Tuning a minibinder against a DUF1307 domain

The target was a DUF1307 domain-containing protein from Erysipelotrichaceae, possibly just one domain of it. Its binding site combined strands with neighbouring helices and loops.

Target sequence: MKKLLCSALILLCLSGCGSDKKEEPQKTTKCTMEQKSGDITFTTTQDITYAGDVVKSQKQTVSATLDKDDKDMQKKVEATIKENKEKYKDMKGISYEAGIDKNNLYTEVITFDFSKVSATDYGKVTNQKLEGDKLEIDYNQSISNLKKQKFTCN

The starting minibinder had 66 residues and two helices: MSKKSKKSKVKAVPSSSAQNDAFLLIAEAKLSKFPDDDDSPEAKELREFIEQMKKQREQQQRQQQQ

Folding the sequences together gives this model.
């Protein structure tokens, strides 16, 4: 699969880093959940990249197919995208990308690089009251938390 | 000077589906097409979904206090 070939970059650490310090290889676990409200299905995917017991990055992808005949909803979704782009534009370690495609598929992708993102900014995005400038996120607790929230993780 | 004097105790990635503004926005936009006193099954389902999402937001806000 093409994605598996792109993921082979993990091998770079094994070939060059023998004597400086040992780093656990990076791995990614994908967790997915669907939620339904009325005739809309919301799909959320969390790609959790970790090394050892420590989460290094998180990629959240949300999607939903909007009703092509509901122009008020499309307008409201587009306004929210604009607000979020402004909210996140200056947050180090956070990227935000969202839109509605030609098939009325709304997609939102937010990435977090935990080596760069502050606890304060992560809290603003995840609606948590956090303070400080560094996060420490445990991999096993993260997977357990997502499973409690009805995610299926592979 | 080190700026790492405080580290937050976020032990786990929170469920961002409970934090997703798009879920609430889309559900609230759809609910707005019903009269406020509509008791149809769809309107009731939307109200329950919105309440559940808001409750999950509150629960995530409290996890740092435990």

All structures and binding effects here were model predictions, and experiments might show otherwise. Every mutation was in the binder, and mutations were carried forward only when a candidate became the current lead.

Candidate 1 changed asparagine 20 to histidine, phenylalanine 23 to tryptophan, leucine 25 to glycine and lysine 33 to arginine. Its estimated affinity was lower than the starting design's. Binder Phe23 had rested on target Phe42 and Val62, and binder Leu25 on target Lys76. Glycine may have destabilized the first helix, but the candidate could not be placed reliably, leaving the cause uncertain.

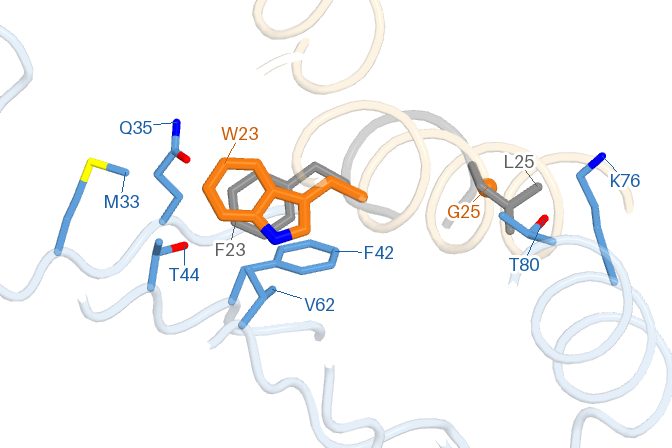
Phenylalanine 23 to tryptophan and leucine 25 to glycine, with old side chains gray, new ones orange, and target residues including Phe42 and Lys76 blue. Only one of the repeated predictions is pictured each time, with dashes for its possible hydrogen bonds; the text goes by what most predictions agree on, which may be fewer bonds.

Candidate 2 changed serine 16 to glutamine, phenylalanine 23 to valine and glutamate 45 to asparagine. It was predicted to bind about as well as the start. In a shifted pose, binder Gln16 hydrogen-bonded to target Asn145 and Gln149, perhaps offsetting the smaller valine's failure to reach target Val62.

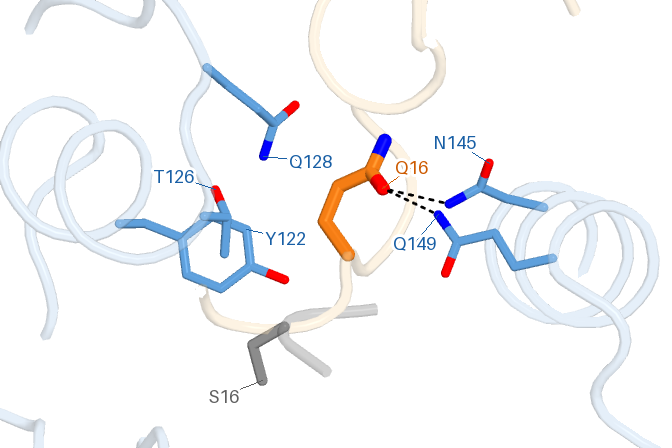
Serine 16 to glutamine, poses overlaid, with target Asn145 and Gln149.

Candidate 3 changed serine 15 to leucine, serine 17 to alanine and glutamine 61 to alanine. Its modelled hold was tighter, making it the current lead. The pose shifted, and where binder Ser15 had only grazed the surface, leucine entered a pocket lined by target Ile48, Gln58, Ser142 and Leu146. Its backbone hydrogen-bonded to target Ser142 and Asn145. Burying a nonpolar side chain probably helped, though that mutation was not tested alone.

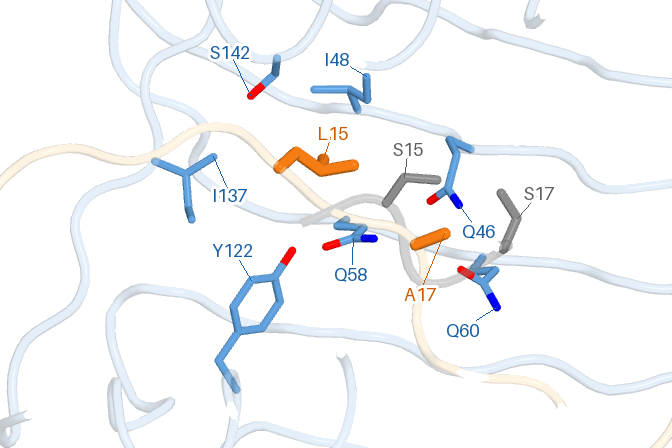
Serine 15 to leucine and serine 17 to alanine, poses overlaid, with target Ile48, Gln58 and Ser142.

Candidate 4 changed leucine 15 to isoleucine, leucine 25 to methionine, isoleucine 26 to valine and glutamate 45 to lysine. It lost predicted affinity against the current lead. Binder Ile15 still filled the pocket, but binder Lys45 gave up glutamate's hydrogen bond to the backbone of target Gly38, one possible cost.

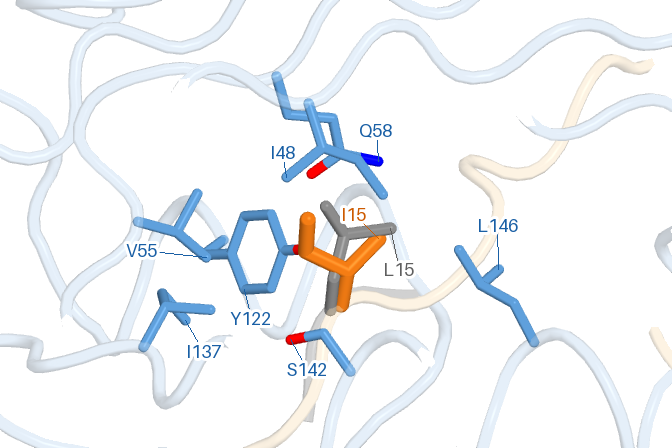
Leucine 15 to isoleucine, with target Ile48, Val55 and Ile137.

Candidate 5 changed lysine 30 to methionine, phenylalanine 49 to isoleucine, glutamine 60 to histidine and alanine 61 to glycine. These produced a computed loss in binding. Uncharged methionine could not keep lysine's salt bridge to target Asp39, and histidine lost glutamine's hydrogen bond to the backbone of target Thr126. New packing apparently did not compensate.

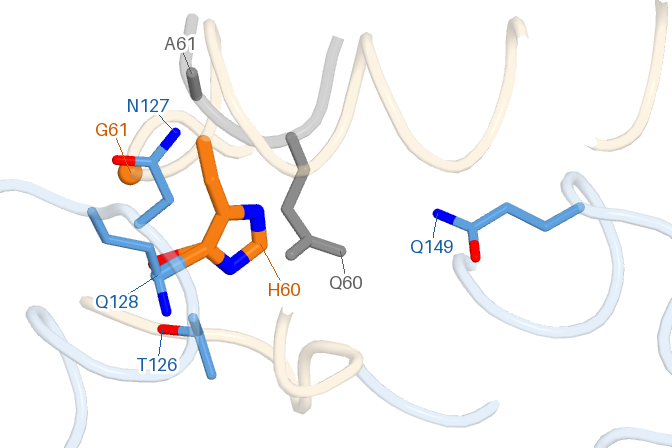
Glutamine 60 to histidine and alanine 61 to glycine, with target Thr126 and Gln128.

Candidate 6 changed glutamine 19 to arginine, leucine 25 to tyrosine, isoleucine 26 to valine and phenylalanine 49 to glutamine. Its estimated affinity was close to the current lead's. Binder position 49 traded packing on target Gln35 and Phe42 for a hydrogen bond to the backbone of target Lys36, while the tyrosine added contact with target Thr80. These exchanges may have balanced.

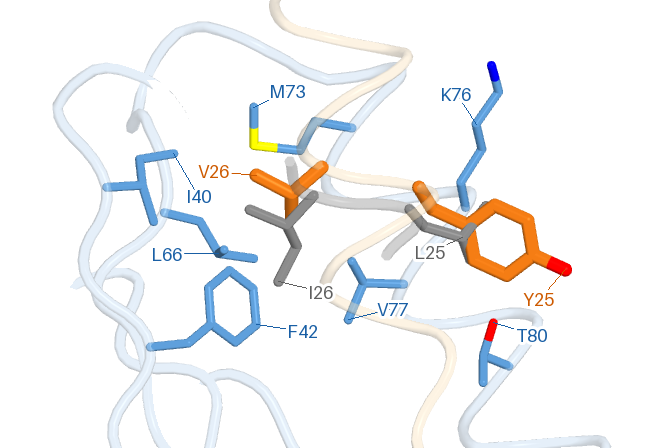
Isoleucine 26 to valine and leucine 25 to tyrosine, with target Phe42, Lys76 and Thr80.

Candidate 7 changed lysine 11 to tyrosine and alanine 18 to serine. It was predicted to bind far better and became the current lead. Binder Lys11 had merely brushed target Glu136, whereas tyrosine lay against target Gln141, Ser142 and Asn145. Serine's added hydroxyl suited a polar spot, and the residue hydrogen-bonded to target Tyr88 and Glu108. The pose also shifted, with the backbone of binder Ala12 now bonding to target Ser142 and Asn145. Either mutation, or both, could have driven the gain.

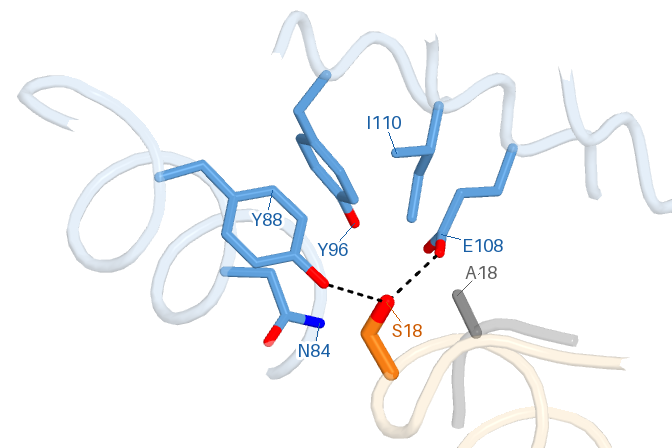
Alanine 18 to serine, poses overlaid, with target Asn84, Tyr88 and Glu108.

Candidate 8 changed alanine 17 to methionine, serine 18 to lysine and glutamine 59 to tyrosine. These left the modelled hold far looser. Lysine, probably too long for serine's niche, lost the bonds to target Tyr88 and Glu108, and binder position 17 lost its backbone bond to target Val125.

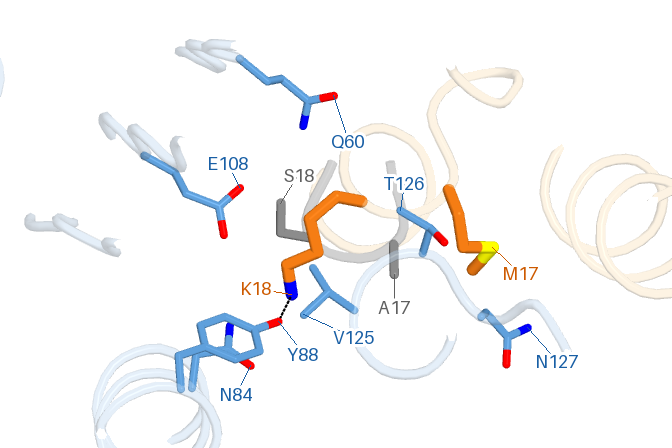
Serine 18 to lysine and alanine 17 to methionine, poses overlaid, with target Tyr88, Glu108 and Val125.

Candidate 9 changed phenylalanine 23, leucine 25 and phenylalanine 49 each to valine, and glutamine 64 to glutamate. Predicted affinity fell sharply. The valines lost, respectively, target Val62, Val77, and both Gln35 and Phe42. Valine is short and fits helices poorly, so three together probably weakened this face.

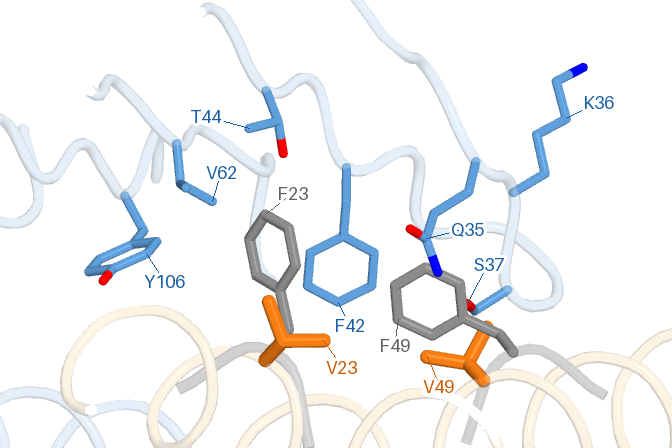
Phenylalanines 23 and 49 to valine, with target Gln35, Phe42 and Val62.

Candidate 10 changed alanine 12 to glycine, valine 13 to leucine, alanine 27 to isoleucine and phenylalanine 49 to arginine. These produced a large computed loss in binding. Binder Leu13 reached the pocket at target Ile48, but glycine lost alanine's backbone bonds to target Ser142 and Asn145, and arginine left target Phe42. Filling the pocket was apparently not enough.

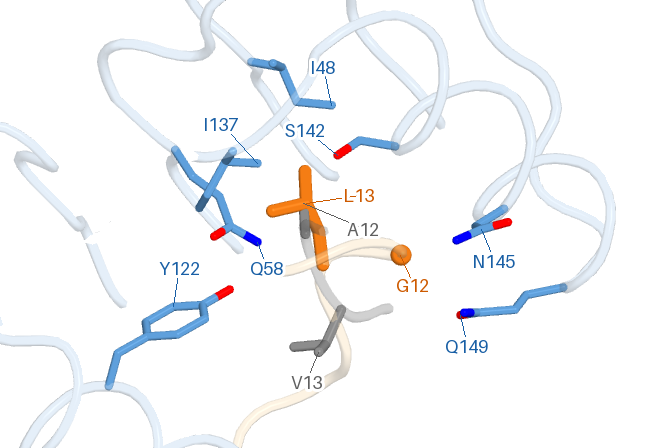
Valine 13 to leucine and alanine 12 to glycine, with target Ile48, Ser142 and Asn145.

Candidate 11 changed valine 13 to alanine, glutamine 19 to leucine and leucine 25 to isoleucine. Its estimated affinity was far below the current lead's. Binder Val13 had contacted target Gln60 and Thr126, and binder Gln19 had lain against target Val62, Glu108 and Ile110. Neither replacement made lasting contact, which may explain the drop.

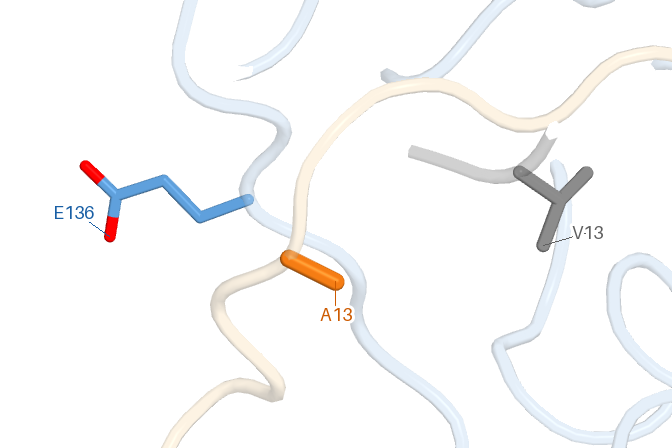
Valine 13 to alanine, poses overlaid, with target Glu136.

Candidate 12 changed lysine 6 to glutamate, alanine 12 to leucine, valine 13 to glycine and glutamate 42 to lysine. It was predicted to bind better and became the current lead. Binder Leu12 reached target Ile48, Phe114 and Ile137 in the pocket while keeping alanine's backbone bonds. Binder Lys42 replaced a like charge near target Asp39 with a salt bridge, although binder Lys30 lost its own bridge there. Both burial and charge pairing plausibly helped; binder position 6 remained unengaged.

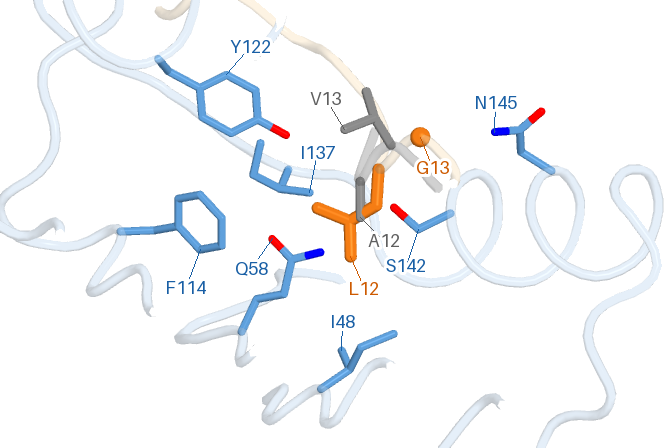
Alanine 12 to leucine and valine 13 to glycine, with target Ile48, Phe114 and Ile137.

Candidate 13 changed lysine 9 to valine, phenylalanine 23 to methionine and isoleucine 26 to tyrosine. The modelled hold became much looser. Both helix positions lost target Tyr106, and binder Lys42 lost its salt bridge. The bulky tyrosine may have altered how the helices sat.

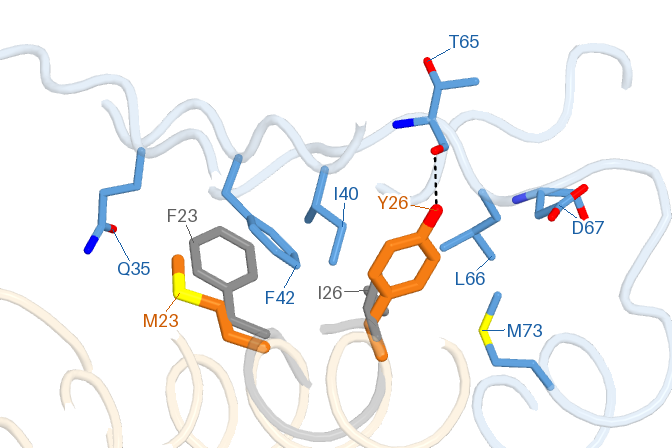
Isoleucine 26 to tyrosine and phenylalanine 23 to methionine, with target Phe42, Leu66 and Met73.

Candidate 14 changed glutamine 19 to alanine and phenylalanine 23 to asparagine. It roughly kept its predicted affinity. Both positions lost packing, but asparagine still touched target Phe42, and new backbone bonds from binder Ala19 and Ser16 to target Glu108 and Gln60, respectively, may have compensated.

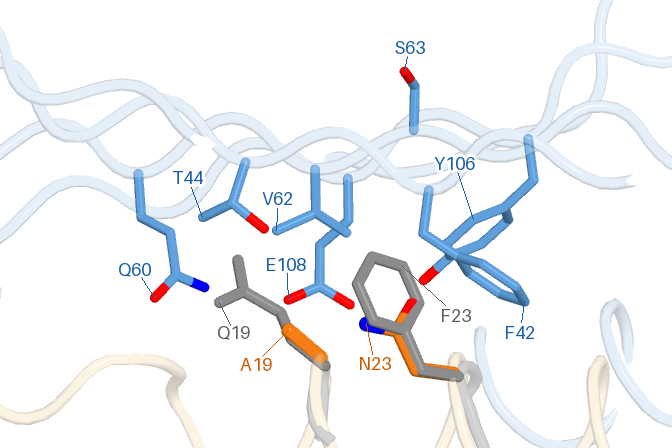
Glutamine 19 to alanine and phenylalanine 23 to asparagine, with target Phe42, Val62 and Glu108.

Candidate 15 changed glutamine 19 to alanine, alanine 22 to methionine and glutamine 64 to asparagine. These produced a computed gain in binding, and it became the current lead. Binder Ala22 had touched target Tyr106; the longer, flexible methionine also reached target Val77 and Thr80, plausibly filling spare space. Binder position 64 exchanged packing on target Leu130 for a hydrogen bond to target Gln128, while binder Ala19 retained target Val62. Their individual contributions remained unresolved.

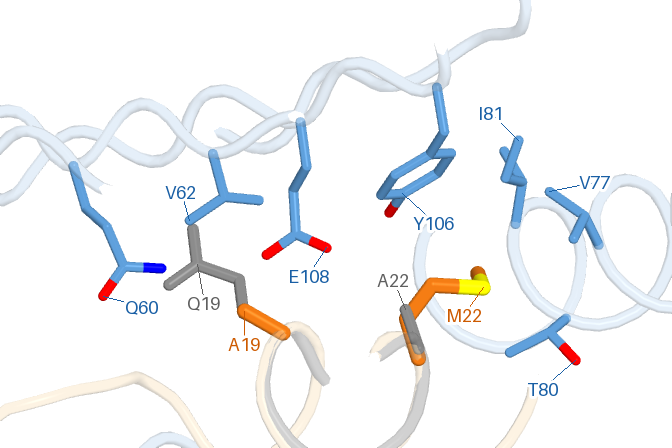
Glutamine 19 to alanine and alanine 22 to methionine, with target Val62, Val77 and Tyr106.

Candidate 16 changed leucine 15 to asparagine, alanine 19 to tyrosine and alanine 29 to leucine. Its estimated affinity was lower than the current lead's. Binder Leu15 had by now settled on target Thr44; tyrosine took over that contact and left target Val62. Asparagine hydrogen-bonded to target Gln58 and Tyr122, but backbone bonds elsewhere disappeared. The contacts gave no clear explanation.

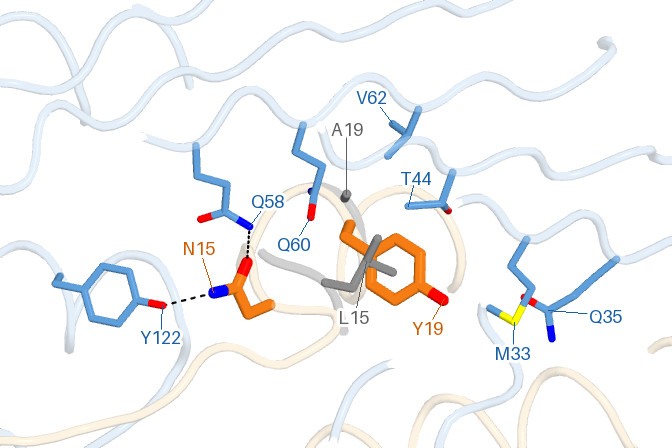
Leucine 15 to asparagine and alanine 19 to tyrosine, with target Thr44, Gln58 and Tyr122.

Candidate 17 changed tyrosine 11 to valine, leucine 12 to histidine, proline 14 to glutamine and glutamine 63 to histidine. It was predicted to bind worse. The more polar binder His12 lost target Ile48 and Phe114, valine left the target helix around Ser142, and glutamine lost proline's packing on target Phe151. Together these probably loosened the loop.

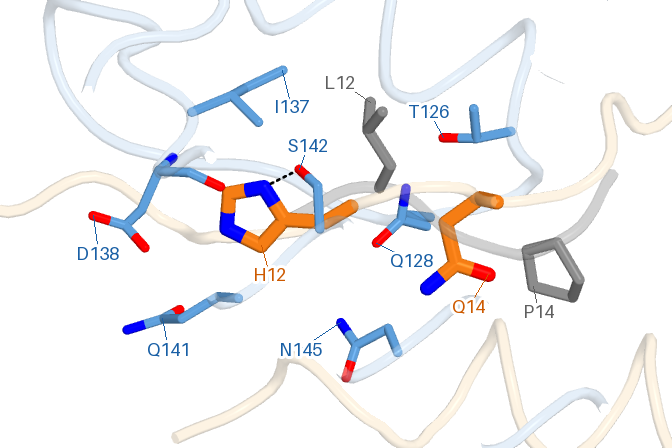
Leucine 12 to histidine and proline 14 to glutamine, with target Ile137, Ser142 and Asn145.

Candidate 15 was the best overall, predicted to bind far better than the start, with a confidently modelled interface. It also carried the mutations of candidates 3, 7 and 12.

Final sequence: MSKKSEKSKVYLGPLSASANDMFLLIAEAKLSKFPDDDDSPKAKELREFIEQMKKQREQQARQNQQ

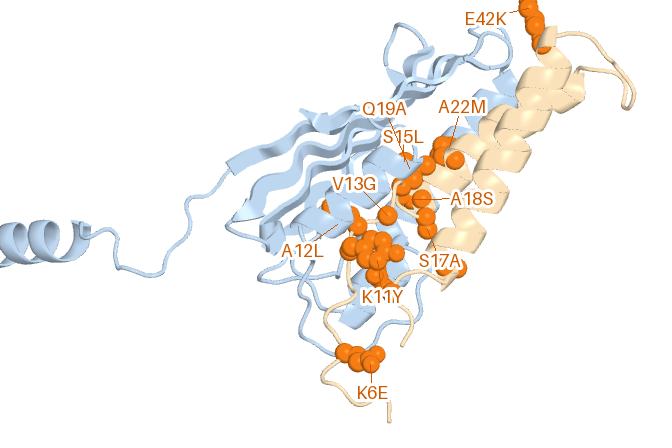
The final complex, with target pale blue, binder pale orange and side chains differing from the start as orange spheres.

For this target, the predictions favored an anchored binder loop: tyrosine at 11 against the target helix, and leucine at 12 in the pocket of target Ile48, Phe114 and Ile137, its backbone bonded to target Ser142 and Asn145. In the binder's first helix, they favored a small hydroxyl side chain at 18 for target Tyr88 and Glu108, methionine at 22 and isoleucine at 26. In its second, they favored phenylalanine at 49 against target Phe42 and a positive charge at 42 beside target Asp39. Binder positions 19 and 23 tolerated smaller residues in some combinations. The predictions disfavored glycine or histidine at binder position 12, long side chains at 17 and 18, and shortening several nonpolar helix residues at once, although each preference was inferred from mutations made in groups.